# Minibinder design against an Enterococcus GyrI-like protein

The binder covers a surface of helices, strands and loops, rich in aromatic, aliphatic and acidic side chains, on the GyrI-like small molecule binding domain-containing protein from Enterococcus. It is a 73-residue minibinder that makes contact mostly through its second and third helices.

Target sequence: MEFSYQRVKKDDRAIIGVQGIGDVLTSEEWVPTLWFSLEEKLPDILEQLAIPEESIPCWGIMSDAKEWLSPWIDGEGLYLAGIDVPLQMTCPPGWHRSILPAMEYIVIRTTIPLVSEAVRFLFETVVPDEGIEIIGAIQEYYGPDYLPGEISLYAPINMG

Starting binder: MIEEVIEIFIELLDLKEKSGNPEVLPFIAFKMYKYAKPLFKELGINDVSEKIEFYFELLKLAKIAYKIRKALQ

Predicted starting complex, target first:
Amino acid sequence: MEFSYQRVKKDDRAIIGVQGIGDVLTSEEWVPTLWFSLEEKLPDILEQLAIPEESIPCWGIMSDAKEWLSPWIDGEGLYLAGIDVPLQMTCPPGWHRSILPAMEYIVIRTTIPLVSEAVRFLFETVVPDEGIEIIGAIQEYYGPDYLPGEISLYAPINMG
Amino acid sequence: MIEEVIEIFIELLDLKEKSGNPEVLPFIAFKMYKYAKPLFKELGINDVSEKIEFYFELLKLAKIAYKIRKALQ
């Protein structure tokens, strides 16, 4: 199966949100609670930033528990449900902040029935065709106008 | 309604079980959150602690139903 994809560069960025640690194989037991918690926190911070809630994209940042931004394999993983904020913003009490370094990504917009196929396409087709390497965990982007099953996959390929 | 959300959760649990790649598991979890969200609005559940409690009840029911359906195949 083929997917449309594009290269995207992002500068250093700060993500603030709700972070958890849990068993990667039972993520349905703890990751949704992070999203419910973020949803409850968002109105106050968006008011401070003067951002309409309906316009803010959300990120799911996945990482190995011991090696920052490495992919989930087994055991414990970190997950941060959050939003982009200015690098210089002070992290509000009760929020977690992580810094993502400047990276280049392959970006694929897809849906839940096709996510496994999109990841396979990324590694089996895009990687060899572009002569690239995936250098970290695939990050999850949820646009403000996305349907409930829609996602963009951000696969890091270069630092800087 | 509740039944529709439970059916979606069952489908997502099946997709999780068939997945060979842990990297897709957070997307499955996010979809469970997104599909539960309209139900909470319809039922007037606004408190985050109540949302989390009800989410666990939905997930528990879906996991039981999923196990039963697999056992009957």

All structures and outcomes here are computed predictions that no measurement has verified. Each step makes a swap in the baseline, the best design so far.

## 1. K to R at position 63

Binder K63, in helix 3, rests against target E28 and forms salt bridges with E28 and E29. With R here, the binder likely ranks alongside the baseline, so K stays. R63 keeps the bridges and packs against target E29, suggesting that either positive side chain suits this acidic patch.

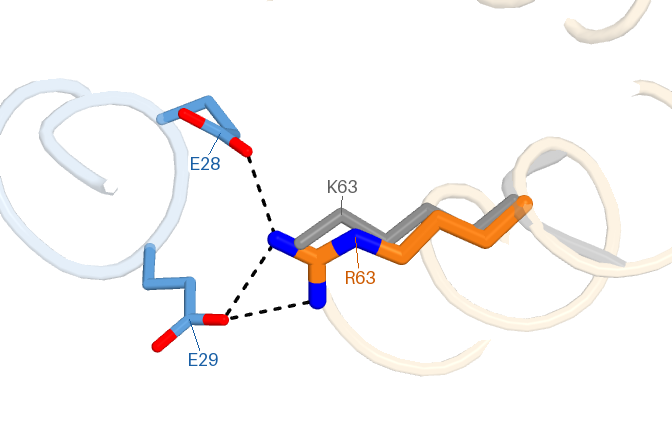
K to R at position 63, with the old side chain gray, the new one orange, and target E28 and E29 blue. In every panel, a dashed line is a polar contact in that particular model; some don't hold up in repeat predictions, and the text doesn't count them.

## 2. E to S at position 23

Binder E23, in helix 2, touches target M62 and P71 and hydrogen-bonds to the backbone of I138. Upon the swap to S, the complex is predicted to form about as readily, and E stays. Serine loses the hydrogen bond and only grazes target M62, P71 and W72. Removing a charge from nonpolar surroundings may offset the lost contact.

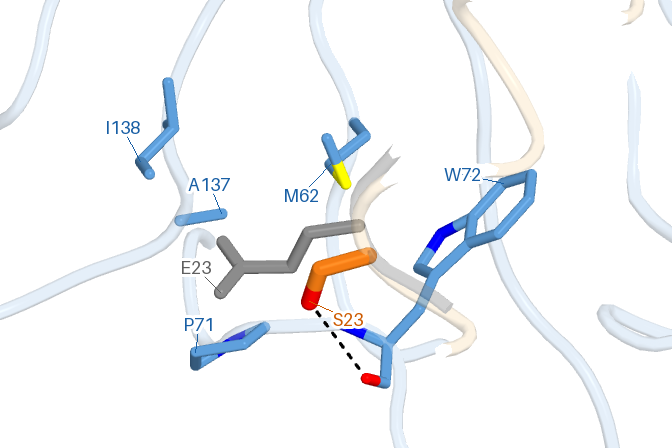
E to S at position 23, with target M62, P71, W72 and I138.

## 3. E to Q at position 23

The same binder E23, lying against target M62 and P71, now becomes a neutral amide. For the Q variant, predicted affinity improves, and this design becomes the baseline. Q23 retains those contacts and the hydrogen bond to target I138, and also packs against that residue. Glutamine probably offers the reach that serine lacks without the cost of burying a charge.

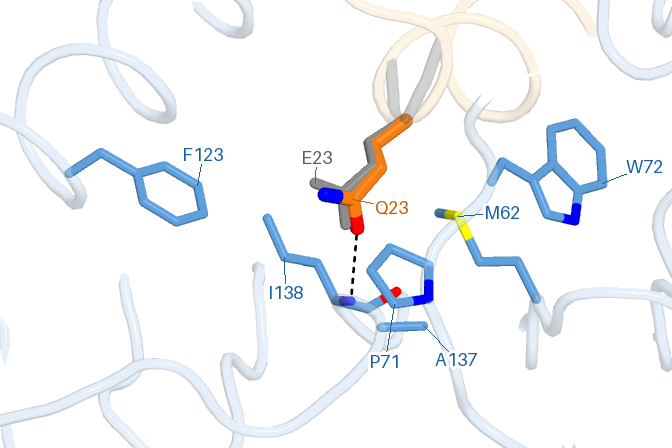
E to Q at position 23, with target M62, P71, W72 and I138.

## 4. L to I at position 15

In the baseline, binder L15 in helix 1 leans on target I112. The I variant probably binds about as strongly, and L is kept. I15 only brushes target P113, and binder V24 loses contact with target V119. These contacts appear to contribute little.

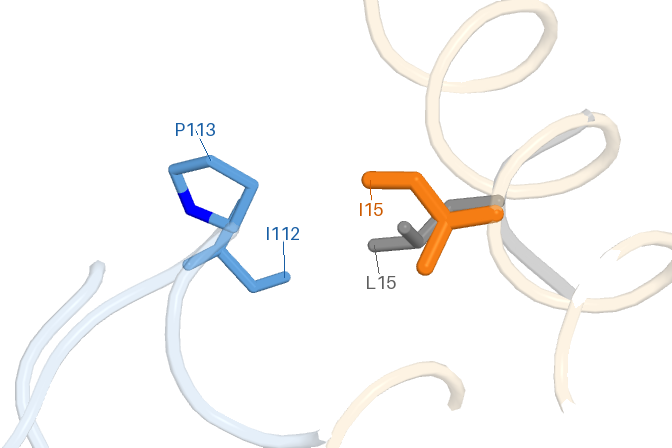
L to I at position 15, beside target I112 and P113.

## 5. F to M at position 27

Binder F27, in helix 2, sits among target M62, V115, I138, E140, I151 and L153. With M here, the binder likely ranks above the baseline, and M27 is carried forward with Q23.

Methionine keeps all those neighbours except target M62, which binder P26 also leaves. Binder L15, P26 and A29 gain contacts with target P113, V31 and E28, respectively. A flexible chain may fit this largely hydrophobic pocket better than a rigid ring, letting the binder settle elsewhere.

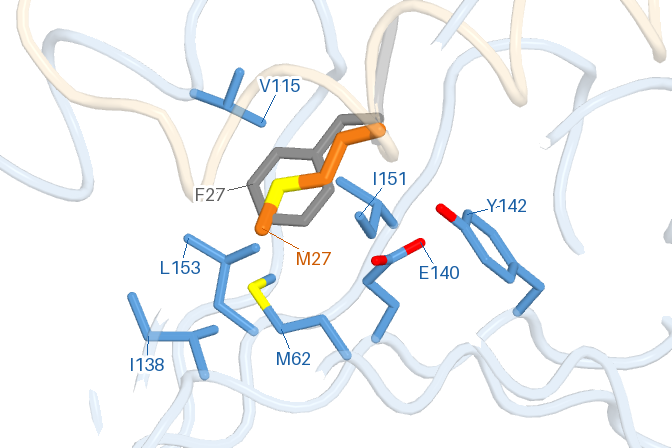
F to M at position 27, among target M62, V115, I138, E140, I151 and L153.

## 6. L to I at position 15

This swap recurs on a baseline where binder L15 touches target P113. Upon the change, the complex is expected to form about as readily, so L stays. I15 also meets target P113, while binder P26 loses target V31. Either aliphatic shape seems adequate.

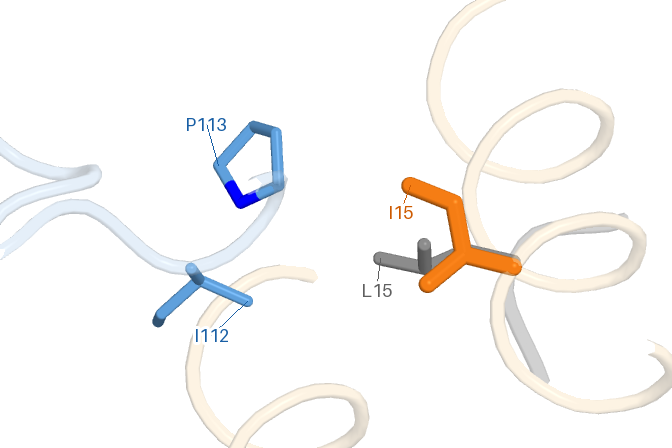
L to I at position 15, with target I112 and P113.

## 7. L to A at position 59

Binder L59, in helix 3, lies across target E28 and E29. For the A variant, predicted affinity declines sharply, and L is retained.

Alanine makes no lasting contact with the target. Binder M32 loses target E28, binder K31 loses target G149, and binder L25 loses its backbone hydrogen bond to target S27. New contacts, such as binder M32 with target P32, do not compensate. Leucine probably covers the nonpolar stems of the glutamates and helps seat the wider interface.

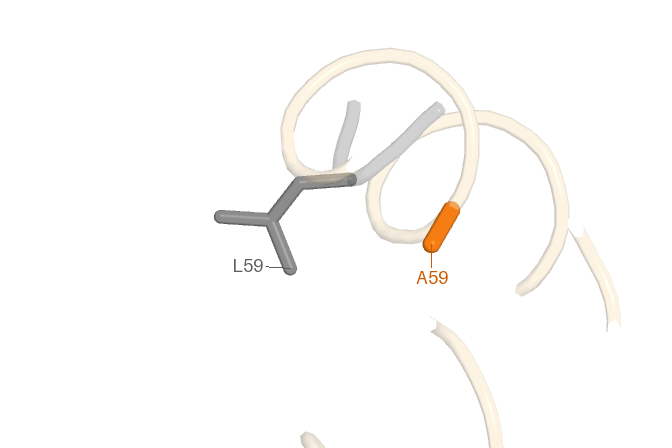
L to A at position 59, with the old binder overlaid on the new pose.

## 8. N to D at position 21

Binder N21, in a loop, skims target V119 and F123. The D variant probably binds about as strongly, and N stays. D21 lightly touches only target V119, and binder P26 loses target V31. The position may be too peripheral for the charge to matter.

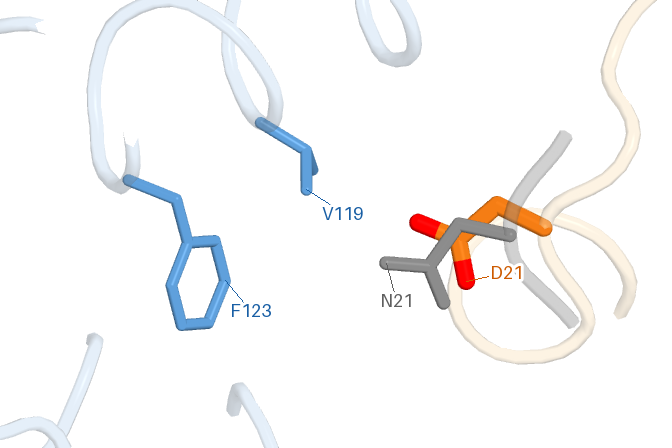
N to D at position 21, near target V119 and F123.

## 9. F to L at position 30

Binder F30, in helix 2, nestles against target W35 and Y142. With L here, the binder likely ranks below the baseline, so F stays. Leucine still meets both rings, but binder L15 and A29 lose target P113 and V31, respectively, and binder K37 loses its salt bridge to target E39. Leucine's particular shape may shift how the helix sits.

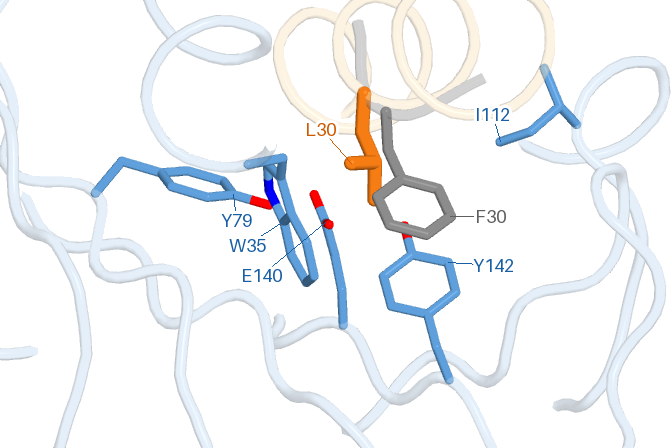
F to L at position 30, with target W35, Y79 and Y142.

## 10. K to R at position 37

Binder K37, in helix 2, lies against target E39 and forms a salt bridge with it. Upon the swap to R, the modelled complex forms about as readily, and K is kept. Arginine preserves both interactions, which may explain the tie. Contacts shuffle near the start of the helix, where binder P22 trades target W72 for V24, with no evident net effect.

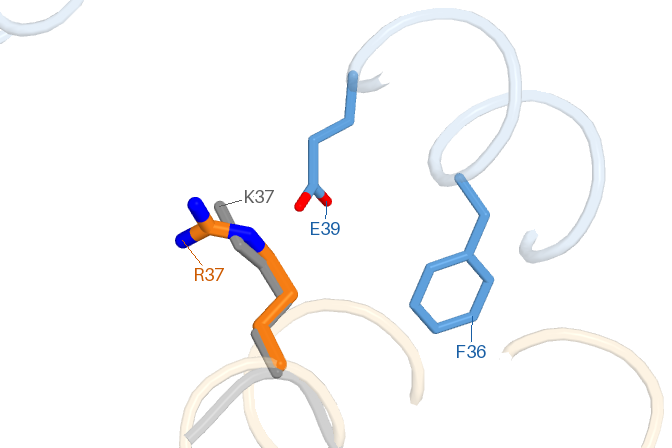
K to R at position 37, beside target F36 and E39.

## 11. P to L at position 38

Binder P38, in helix 2, has no consistent contact with the target. For the L variant, predicted affinity holds steady, and P stays. Leucine just reaches target P148, probably too lightly to help. It usually suits a helix better than proline, but no benefit shows here.

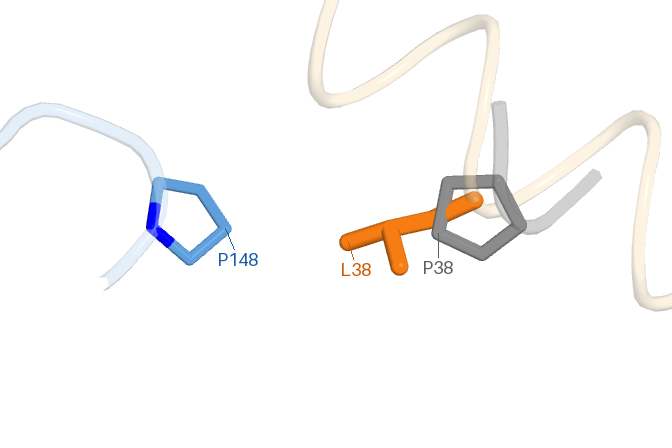
P to L at position 38, near target P148.

## 12. K to M at position 37

This swap removes the charge that pairs binder K37 with target E39. The M variant probably binds about as strongly, leaving the baseline unchanged. Methionine lies against target F36 and E39 without a salt bridge. Either the added packing compensates or the bridge is worth little.

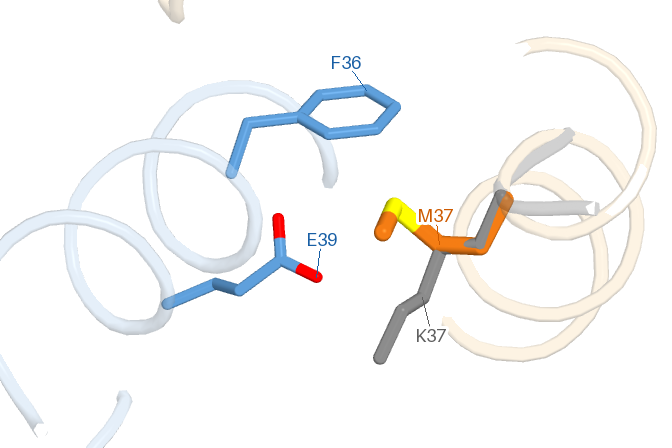
K to M at position 37, beside target F36 and E39.

## 13. K to I at position 51

Binder K51, in helix 3, touches target F36 and forms a salt bridge with E39. With I here, the binder likely ranks level with the baseline, and K stays. Isoleucine keeps the ring contact but gives up the bridge, while binder I52 loses target F36. This bridge appears dispensable.

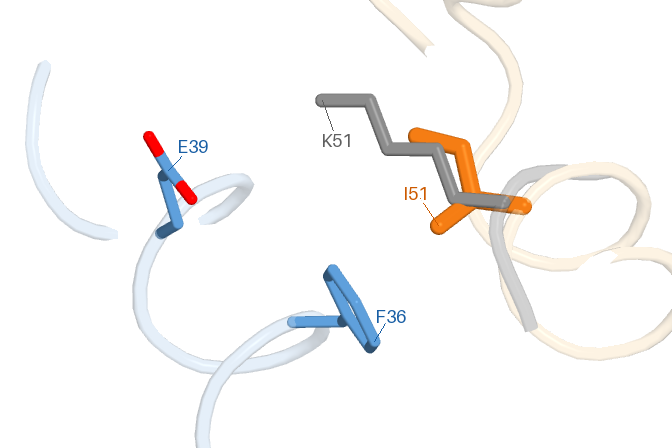
K to I at position 51, with target F36 and E39.

## 14. F to V at position 30

Binder F30, against target W35 and Y142, becomes a small branched residue. Upon this swap, the complex is predicted to form about as readily, so F stays.

Valine touches both rings, and binder K34 gains target Y142, although other contacts lapse, including binder M27 with target V115. Since valine is tolerated, lost size or aromaticity alone cannot explain the leucine result. Shape may matter, but the contacts do not settle it.

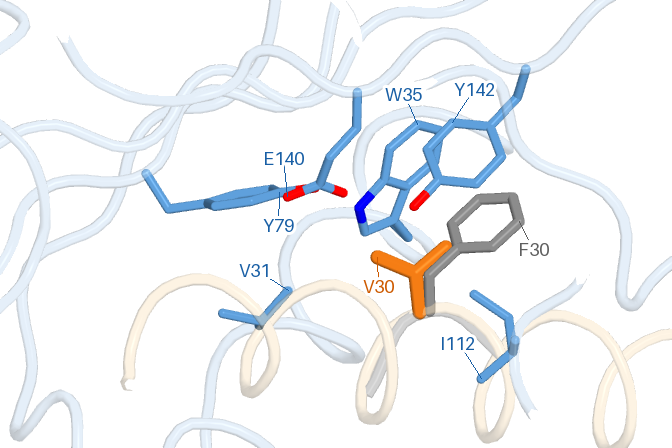
F to V at position 30, with target V31, W35, Y79 and Y142.

## 15. L to N at position 25

Binder L25, in helix 2, touches the target's own L25 and makes a backbone hydrogen bond to target S27. For the N variant, computed affinity holds steady, and L is kept. Asparagine retains that bond and adds another to the backbone of target V24, while binder P22 picks up target L25. The polar contact may balance the lost packing.

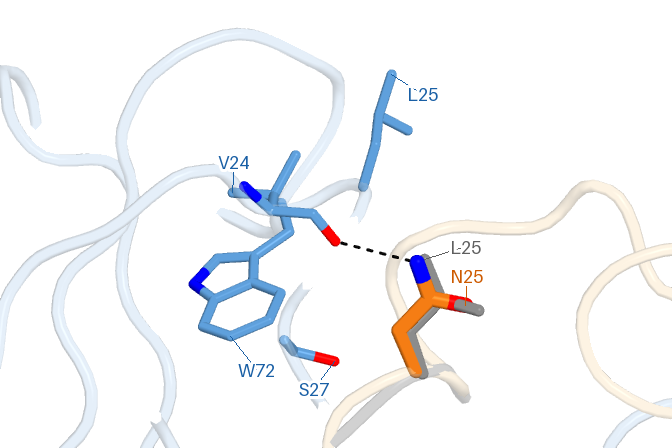
L to N at position 25, with target V24, L25, S27 and W72.

## 16. K to I at position 31

Binder K31, in helix 2, rests on target I112 and G149. The I variant probably binds about as strongly, and K stays. Isoleucine keeps both neighbours, though contacts slip elsewhere, including binder K51 with target F36. Lysine seems to serve here through its carbon chain more than its charge.

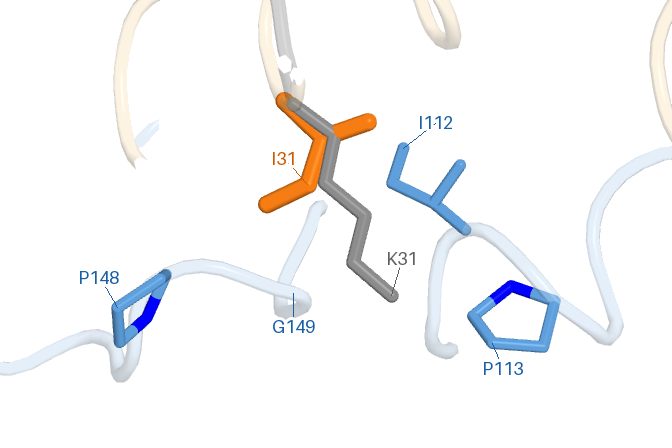
K to I at position 31, with target I112, P113, P148 and G149.

## 17. K to Y at position 37

An aromatic residue replaces binder K37, a salt-bridge partner of target E39. With Y here, the binder likely ranks alongside the baseline, so K stays. Tyrosine leans on target E39 without the bridge, and binder P26 loses target V31. As with methionine, a positive charge seems optional.

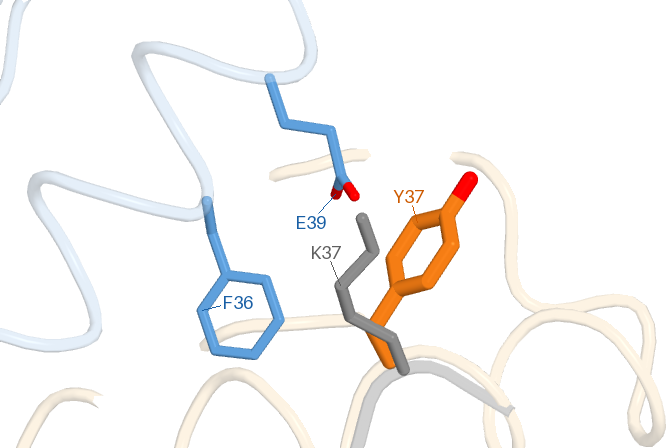
K to Y at position 37, beside target F36 and E39.

## The resulting design

The best design carries E to Q at position 23 and F to M at position 27. It is predicted to bind better than the start, and its interface is modelled with confidence.

Final binder: MIEEVIEIFIELLDLKEKSGNPQVLPMIAFKMYKYAKPLFKELGINDVSEKIEFYFELLKLAKIAYKIRKALQ

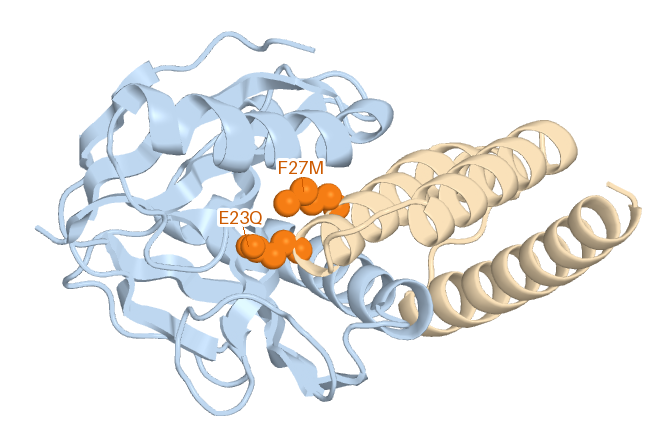
The whole complex, with the target pale blue, the binder pale orange, and side chains that differ from the start as orange spheres.

## What this target wants

The predictions favor a neutral amide at binder position 23, long enough to reach the backbone of target I138, and a flexible hydrophobic chain at 27, facing target V115, I151 and L153. They also favor keeping leucine's bulk at 59, over target E28 and E29.

Binder P22 and P26 cover target W72, while binder Y33, F40, I52 and Y55 surround target F36. These positions are untested, so their value is inferred from contacts alone. Binder K16 and K63 pair with target E28, and arginine serves equally at 63. Binder positions 15, 21, 25, 31, 37, 38 and 51 tolerate the individual swaps tried, without predicted gain.

The changes to avoid, on these predictions, are trimming position 59 to alanine, above all, and placing leucine at 30, where phenylalanine or valine fares better.